# Fitting an antibody to a surface of loops and aromatic rings

This site asks a binder to do two kinds of chemistry at once. Its loops present backbone groups and acidic side chains that call for well-placed polar partners, while a neighbouring spread of aromatic and aliphatic residues calls for close nonpolar packing. The target is a bacterial glutathione S-transferase, possibly just one domain of it, and the binder is an antibody Fv.

Target sequence: MAEGLKLADCINETCPWSGEPVSADSLIVYQDNVVGFCNPGCRDKFQKAVQLFDGIASQRPGEAN

Starting design: VH: QLQLQESGPGLVKPSETLTLTCTVSGGSISKIFVWWVWIRQPPGKGLEWIGHIFSGIIAIYNPSLKSRVTVSVDTSKNQFSLKLNSVAATDTALYYCARSELTKGTPGFAIWGQGTLVTVSS VL: QSALTQPASVSGSPGQSITISCTGTSSDLGKSLAVSWYQQHPGKAPELMIYKVSERPSGVSDRFSGSKSGNTASLTISGLQAEDEADYYCSSLNSGGNWVFGGGTKLTVL

Backbone model:
Amino acid sequence: MAEGLKLADCINETCPWSGEPVSADSLIVYQDNVVGFCNPGCRDKFQKAVQLFDGIASQRPGEAN
Amino acid sequence: QLQLQESGPGLVKPSETLTLTCTVSGGSISKIFVWWVWIRQPPGKGLEWIGHIFSGIIAIYNPSLKSRVTVSVDTSKNQFSLKLNSVAATDTALYYCARSELTKGTPGFAIWGQGTLVTVSS
Amino acid sequence: QSALTQPASVSGSPGQSITISCTGTSSDLGKSLAVSWYQQHPGKAPELMIYKVSERPSGVSDRFSGSKSGNTASLTISGLQAEDEADYYCSSLNSGGNWVFGGGTKLTVL
């Protein structure tokens, strides 16, 4: 659940977009994993990219790029 | 054991497109939270990150190469590929594929292919 | 030009300790926890020696240690041995999501 996510449940300590430490205000669940980012902007960027990819994948199987 | 192997042509003519493939064995290309990475090393020089695809979804490229590079995944063959357009002599290098995984820390590139030499020459 | 600056060469005698520096900007290195070091022997692929600034992968000798202060990361090799003679590269995931490398340091063991 997006609300009540905790840093301790994160699979990662380092933001995949910036290399900076994960922040508690920037957590998301993706495919049953808690994933953290350095700030809400990085989290939202990931969420938008995943939503676009999932929309394309459900209509046309293809390459991730 | 998870292994990476580069394959592709050793010689490419100027202005043509270089295509390299990295075959993943002992693991799945579809594993989420993994960087699948291309890195090159010109003869006698240092390492240069070319680009990567994260979780098979998000591709990021070196800004100096971005206009010419594409990284893609073929899940049916358990492979990822590099396409570099309009090659020149300065693209001559040893090309490596590599893997990093998002865990409690970013572990760096723990797994590398053996490297494949690509020469750009007429 | 490499985004991270390393000395071109460093030397030491067997049994001594040496340190290799790696300097970048705040966005390329200072803010990043994703800092790693690679050893490369001639004709071989790079090998991961240090990740997450100071962590060692399984199988890497505790003679290798890493640290970072401000915008400078350091690799320290204690008890130098002949097989430590190699090229060493630092790397970082920068604020833009790009992996950057240092220019490399040739370590000579005298």

Every structure and every effect on binding here is a computed prediction, not a measurement. Residues are numbered sequentially along each chain, without an antibody numbering scheme. Each step alters the reference, meaning the best design so far, and is judged against it.

## The light chain along the Trp17 loop

Does light-chain p.Ser95Lys leave binding intact? Yes, predicted binding is essentially untouched, and the starting design remains the reference.

This CDR-L3 serine only grazes the target's Trp17, Ser18 and Glu20, and lysine does the same. Although light-chain Leu33 picks up contact with target Thr14, the new positive charge forms no salt bridge with Glu20, which may be why it brings no benefit.

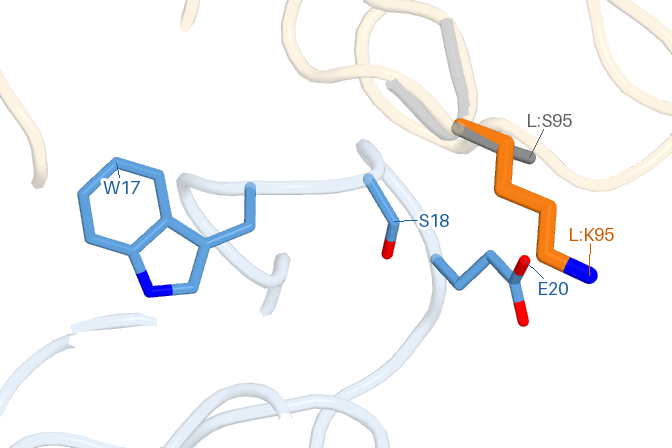
Light-chain p.Ser95Lys beside target Trp17, Ser18 and Glu20, with the old side chain gray, the new one orange and target residues blue. Each close-up shows one of several predicted models, with close polar atoms joined by dashes; the text follows the consensus of the predictions, so the two can differ.

Is light-chain p.Gly97Ser a gain or a loss for binding? A predicted gain, and the variant becomes the reference.

Glycine in CDR-L3 already makes a backbone-to-backbone hydrogen bond with target Trp17. Serine keeps it, adds hydrogen bonding to that backbone and rests against the tryptophan. This fuller grip seems to outweigh the loss of heavy-chain Lys104's bond to the target's Ala8 backbone and of light-chain Leu93's contact with target Pro16.

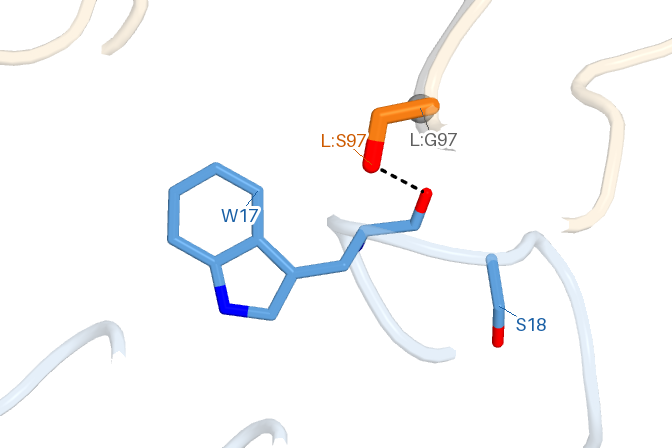
Light-chain p.Gly97Ser with target Trp17 and Ser18.

## The helical face and the surrounding loops

True or false: heavy-chain p.Ile57Phe with light-chain p.Ala34Leu would cost the antibody some binding. False; predicted binding rises greatly, and both changes enter the reference.

In CDR-H2, isoleucine reaches only target Phe53, whereas phenylalanine spans Ala49, Val50 and Phe53 on the helix. In CDR-L1, leucine settles against target Thr14 and Gly19, which alanine merely brushed. Heavy-chain Ile32 and Phe33 also trade some partners. Both larger side chains plausibly fill unused space, but the credit cannot be divided between them.

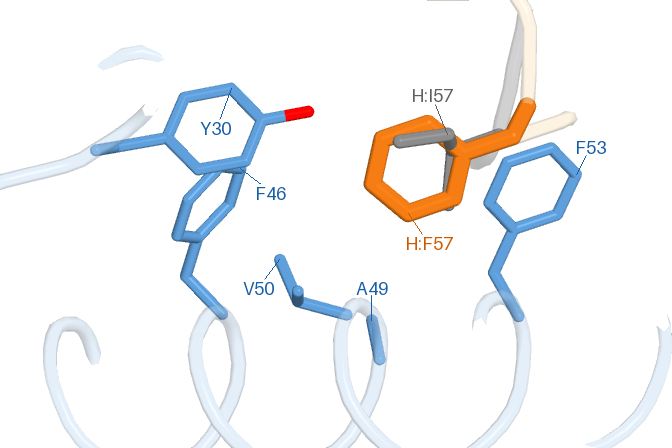
Heavy-chain p.Ile57Phe with target Tyr30, Phe46, Ala49, Val50 and Phe53.

What do heavy-chain p.Ile32Phe and p.Ile58Thr, with light-chain p.Gly96Asn, do to affinity? They lower predicted affinity sharply, so the reference stands.

Beforehand, heavy-chain Ile32 lies against target Tyr30 and Asn33, heavy-chain Ile58 meets Trp17, Phe46 and Ala49, and light-chain Gly96 skims Trp17. The variant cannot be placed reliably, so its contacts are unknown. Crowding by the new ring or a polar threonine in a hydrophobic patch could contribute, but neither is tested alone.

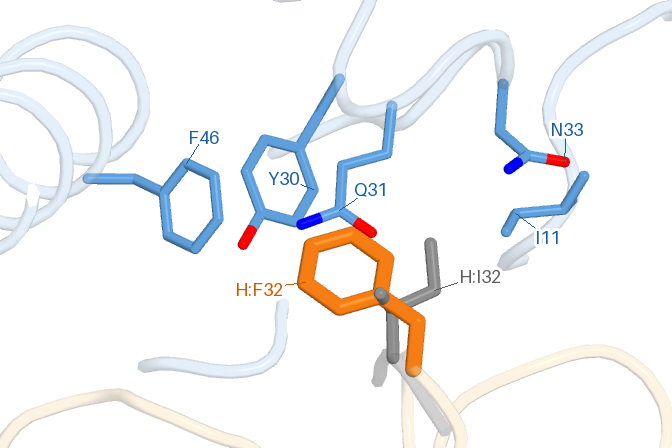
Heavy-chain p.Ile32Phe laid onto the earlier design's pose, with target Ile11, Tyr30, Gln31, Asn33 and Phe46.

Is binding preserved, improved or reduced following heavy-chain p.Phe57Val and p.Leu102Lys with light-chain p.Leu34Asp? Greatly reduced in the prediction, and none is kept.

Valine holds target Val50 and Phe53 but loses Ala49. In CDR-H3, lysine retains target Pro16 while giving up leucine's contacts with Asn12 and Thr14. Aspartate stays against target Thr14 and Gly19 and even hydrogen-bonds to Thr14. Thinner packing and the cost of stripping water from charged groups may outweigh that bond and the contacts gained elsewhere.

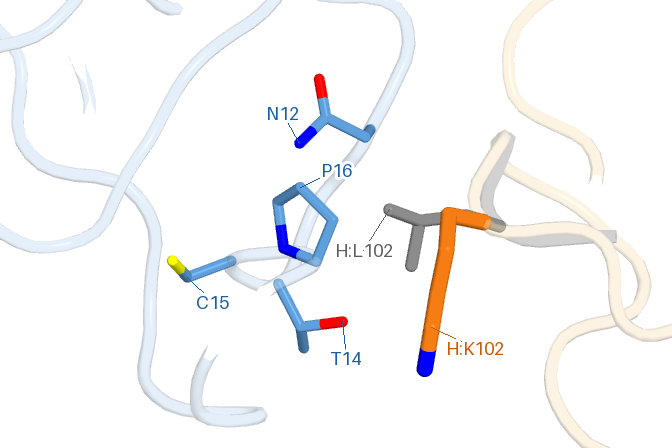
Heavy-chain p.Leu102Lys with target Asn12, Thr14, Cys15 and Pro16.

Does heavy-chain p.Phe57Tyr leave binding intact? No, it impairs predicted binding, and phenylalanine stays.

Tyrosine differs only by a hydroxyl. It gains a hydrogen bond to target Tyr30 and keeps Val50 and Phe53, but loses Ala49. The ring's fit along the helix appears to be worth more than the polar bond.

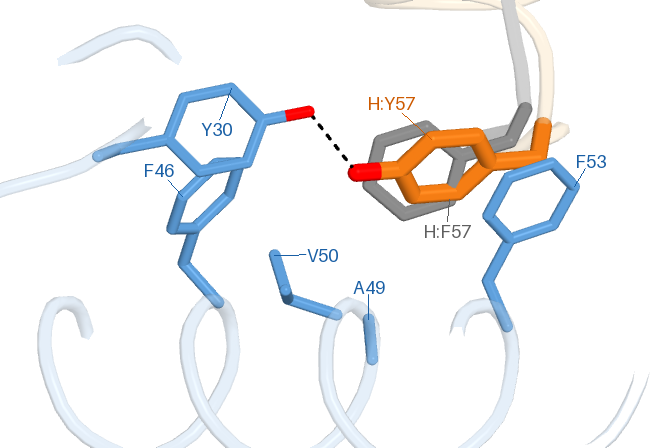
Heavy-chain p.Phe57Tyr with target Tyr30, Phe46, Ala49, Val50 and Phe53.

## The edge at Glu20

Would you call light-chain p.Lys31Tyr a gain or a loss? A computed loss, which leaves the reference unchanged.

Either CDR-L1 side chain leans on target Glu20, while across the interface heavy-chain Phe33 loses target Tyr30. Lysine's charge may suit its acidic neighbour even without a salt bridge, but the local contacts do not explain the result.

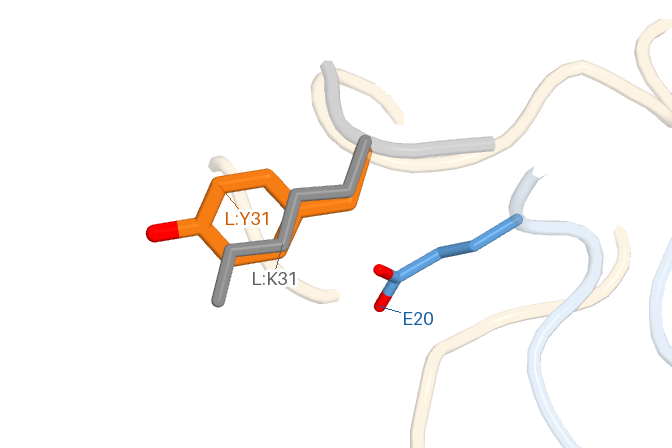
Light-chain p.Lys31Tyr with target Glu20.

## The heavy chain between Ile11 and the helix

True or false: heavy-chain p.Phe33Arg with light-chain p.Gly96Asp would cost the antibody some binding. True; the predicted loss is large, and neither is carried forward.

Phe33 of CDR-H1 nestles among target Asn12, Pro16, Tyr30, Val35 and Phe46, while light-chain Gly96 just reaches Trp17. No dependable complex emerges for the variant. Arginine's charge would probably sit poorly in that largely nonpolar setting, though the aspartate may share the blame.

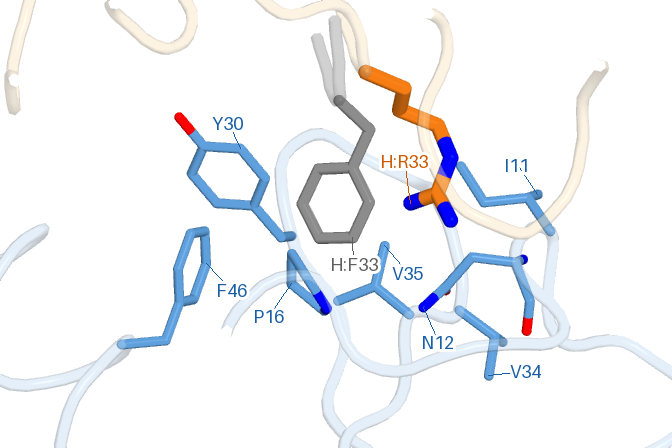
Heavy-chain p.Phe33Arg laid onto the earlier design's pose, with target residues including Asn12, Pro16, Tyr30, Val35 and Phe46.

What do heavy-chain p.Ser55Asn and p.Thr103Phe, with light-chain p.Leu29Met, do to affinity? They raise predicted affinity, and all three join the reference.

In CDR-H2, serine has no lasting partner, whereas asparagine hydrogen-bonds to target Tyr30 and lies against Phe46. In CDR-H3, phenylalanine keeps threonine's contact with target Ile11 and extends to Asn33. Heavy-chain Phe33 exchanges target Tyr30 for Ile11 and Phe37, and heavy-chain Lys104 also closes on Ile11. Light-chain position 29 has no stable contact before or after, so the heavy-chain changes are the likelier contributors, though none is isolated.

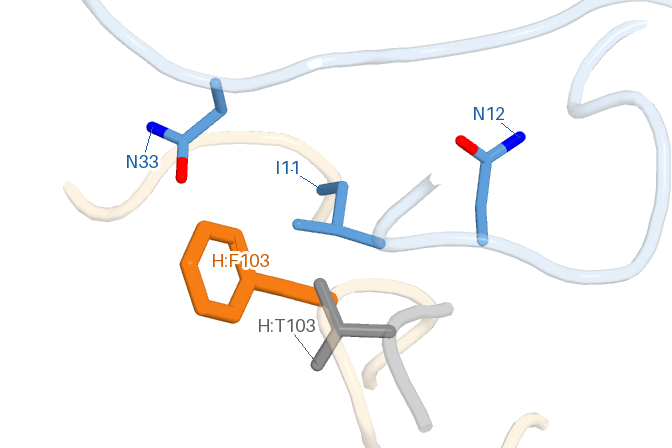
Heavy-chain p.Thr103Phe with target Ile11, Asn12 and Asn33.

Is binding preserved, improved or reduced following heavy-chain p.Ile32Val, p.Phe57Ile and p.Lys104Asn? Modelled binding is much reduced, and the reference holds.

Valine leaves target Tyr30 and Asn33 and only grazes Gln31. Isoleucine covers Phe53 alone on the target helix, and asparagine loses lysine's backbone hydrogen bond and packing with target Ile11. Heavy-chain Phe33 also regains target Tyr30 while losing Asn12, Pro16 and Phe37. Shrinking these side chains together seems to loosen the heavy chain's fit broadly.

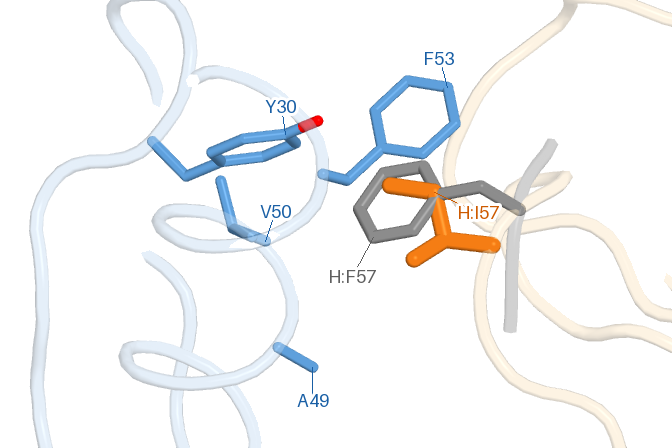
Heavy-chain p.Phe57Ile with target Tyr30, Ala49, Val50 and Phe53.

Do heavy-chain p.Phe33Leu and light-chain p.Leu93Thr leave binding intact? No, they severely impair predicted binding and are set aside.

Phenylalanine contacts target Ile11, Asn12, Pro16, Val35, Phe37 and Phe46, but its replacement meets only Tyr30. In CDR-L3, threonine swaps packing against target Ser18 for hydrogen bonds to the backbone of Ser18 and Gly19. The antibody shifts on the target, and heavy-chain Asn55 loses Phe46. The new bonds apparently cannot make up for the disturbed packing, whichever change drives the shift.

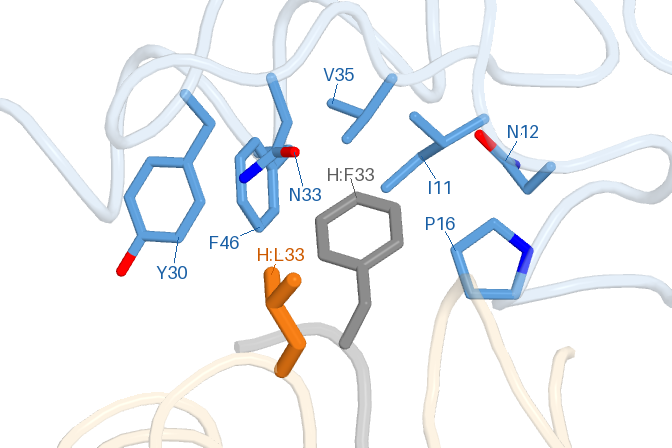
Heavy-chain p.Phe33Leu with target Ile11, Asn12, Pro16, Tyr30, Asn33, Val35 and Phe46.

## Both chains along the loop from Ile11 to Gly19

Are heavy-chain p.Ile60Leu and p.Lys104Leu, with light-chain p.Leu93Phe, a gain or a loss? A large predicted loss, so the reference is retained.

The original residues all engage this target loop: heavy-chain Ile60 at Trp17, heavy-chain Lys104 at Ile11 and light-chain Leu93 at Ser18. The variant has no trustworthy bound arrangement to inspect. Every replacement is hydrophobic, which suggests that nonpolar character alone is not enough here.

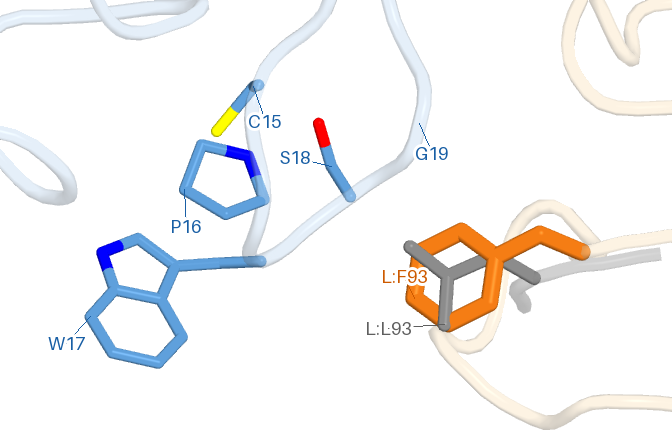
Light-chain p.Leu93Phe with target Cys15, Pro16, Trp17, Ser18 and Gly19.

True or false: heavy-chain p.Lys104Val with light-chain p.Lys52Gly and p.Ser97Lys would cost the antibody some binding. True; computed binding falls steeply, and none is adopted.

Glycine cannot make the salt bridge that Lys52 of CDR-L2 forms with target Glu13. The other changes replace residues that hydrogen-bond to the target backbone at Ile11 and Trp17. Disturbing these polar anchors together is a plausible cause, but the variant's placement is too uncertain to confirm it.

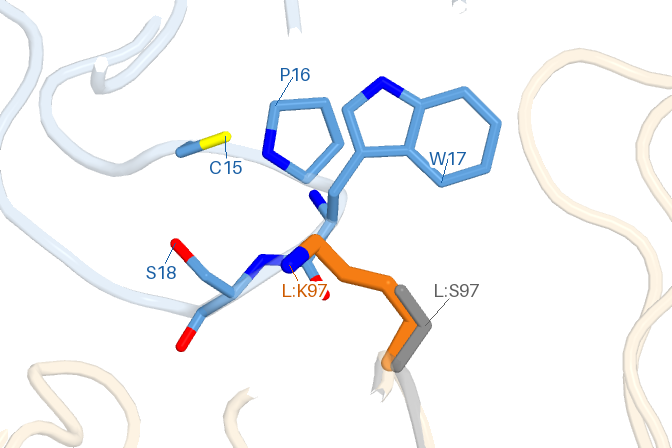
Light-chain p.Ser97Lys laid onto the earlier design's pose, with target Cys15, Pro16, Trp17 and Ser18.

What does light-chain p.Ser32Leu do to affinity? It lowers predicted affinity drastically, and serine stays.

This CDR-L1 serine makes only glancing contact with target Ser18 and Gly19, yet with leucine no convincing complex is found. Such light contact does not explain so large an effect. Leucine may lack room, or it may reshape the antibody loop.

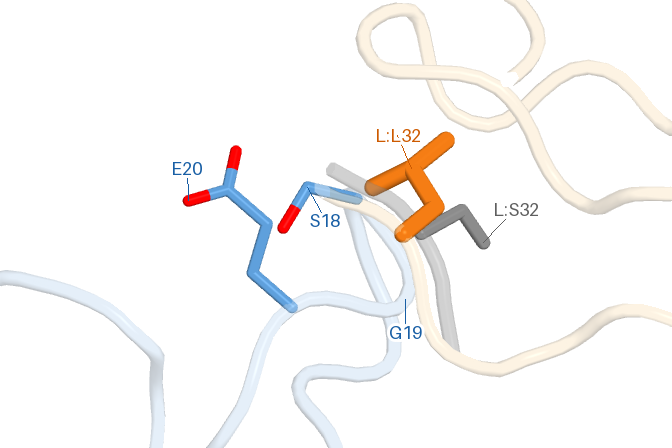
Light-chain p.Ser32Leu laid onto the earlier design's pose, with target Ser18, Gly19 and Glu20.

Is binding preserved, improved or reduced following light-chain p.Leu93Asn? Strongly reduced, by prediction, so the reference keeps leucine.

Leucine rests against target Ser18. Asparagine is similar in size but polar, and the variant cannot be positioned with confidence. Since the variants carrying threonine or phenylalanine here also fare badly, albeit alongside other changes, both leucine's shape and its nonpolar surface may matter.

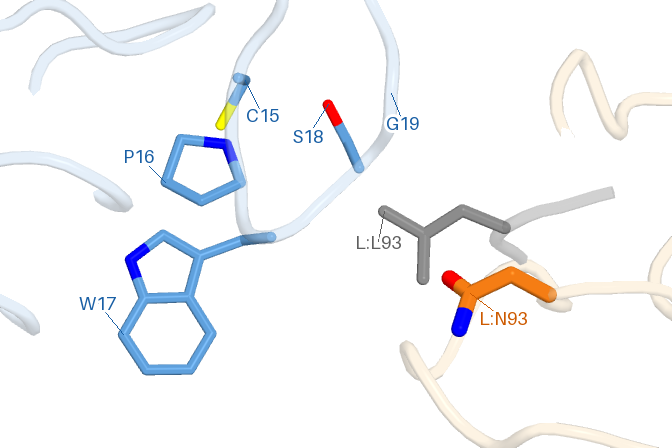
Light-chain p.Leu93Asn with target Cys15, Pro16, Trp17, Ser18 and Gly19.

Does heavy-chain p.Leu102Ala leave binding intact? No, it weakens predicted binding and is not kept.

Leucine presses against target Asn12 and Pro16, whereas alanine scarcely reaches Ile11, Asn12 and Glu13. Heavy-chain Phe33 also loses target Ile11, and heavy-chain Phe103 loses Asn33. The leucine thus appears both to fill space and to support its neighbours.

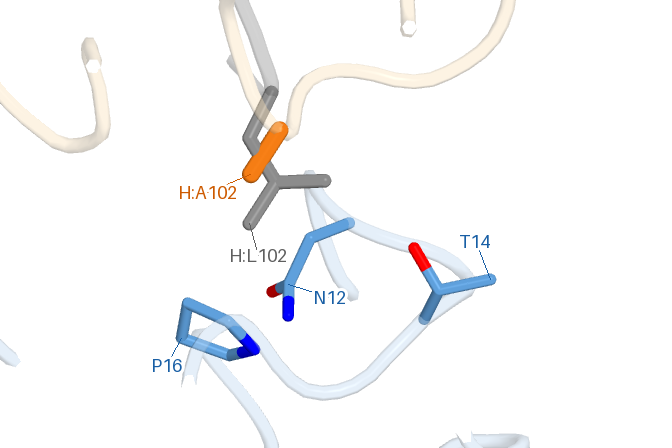
Heavy-chain p.Leu102Ala with target Asn12, Thr14 and Pro16.

## The whole interface

The best design carries heavy-chain p.Ser55Asn, p.Ile57Phe and p.Thr103Phe with light-chain p.Leu29Met, p.Ala34Leu and p.Gly97Ser. It is predicted to bind far better than the start, and its interface is modelled with confidence.

Final design: VH: QLQLQESGPGLVKPSETLTLTCTVSGGSISKIFVWWVWIRQPPGKGLEWIGHIFNGFIAIYNPSLKSRVTVSVDTSKNQFSLKLNSVAATDTALYYCARSELFKGTPGFAIWGQGTLVTVSS VL: QSALTQPASVSGSPGQSITISCTGTSSDMGKSLLVSWYQQHPGKAPELMIYKVSERPSGVSDRFSGSKSGNTASLTISGLQAEDEADYYCSSLNSGSNWVFGGGTKLTVL

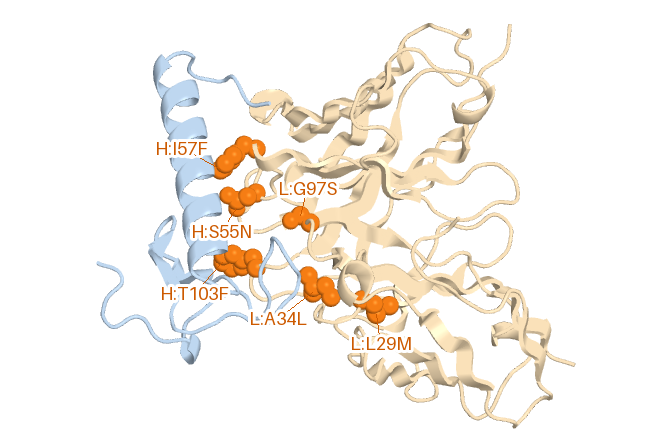
The final complex, with the target pale blue, the binder pale orange and side chains that differ from the start as orange spheres.

On the heavy chain, the predictions favor a closely fitted nonpolar core: Phe33 between the target's loop and Phe46, Phe57 across the helix, and Leu102 against Asn12 and Pro16. Heavy-chain Ile32, Ile58 and Ile60 extend that surface. Heavy-chain Asn55 and Phe103 and light-chain Leu34 add reach, although all of these supporting positions are tested only in combination.

Along the target loop, the favored design keeps heavy-chain Lys104 and light-chain Ser97 hydrogen-bonded to the backbone, with light-chain Lys31 and Lys52 beside target Glu20 and Glu13. The light chain also does best with a small serine at position 32 and a leucine at position 93.

The predictions argue against shrinking or charging the core, trading snug packing for a hydrogen bond, and assuming that a lightly touching residue has room to grow.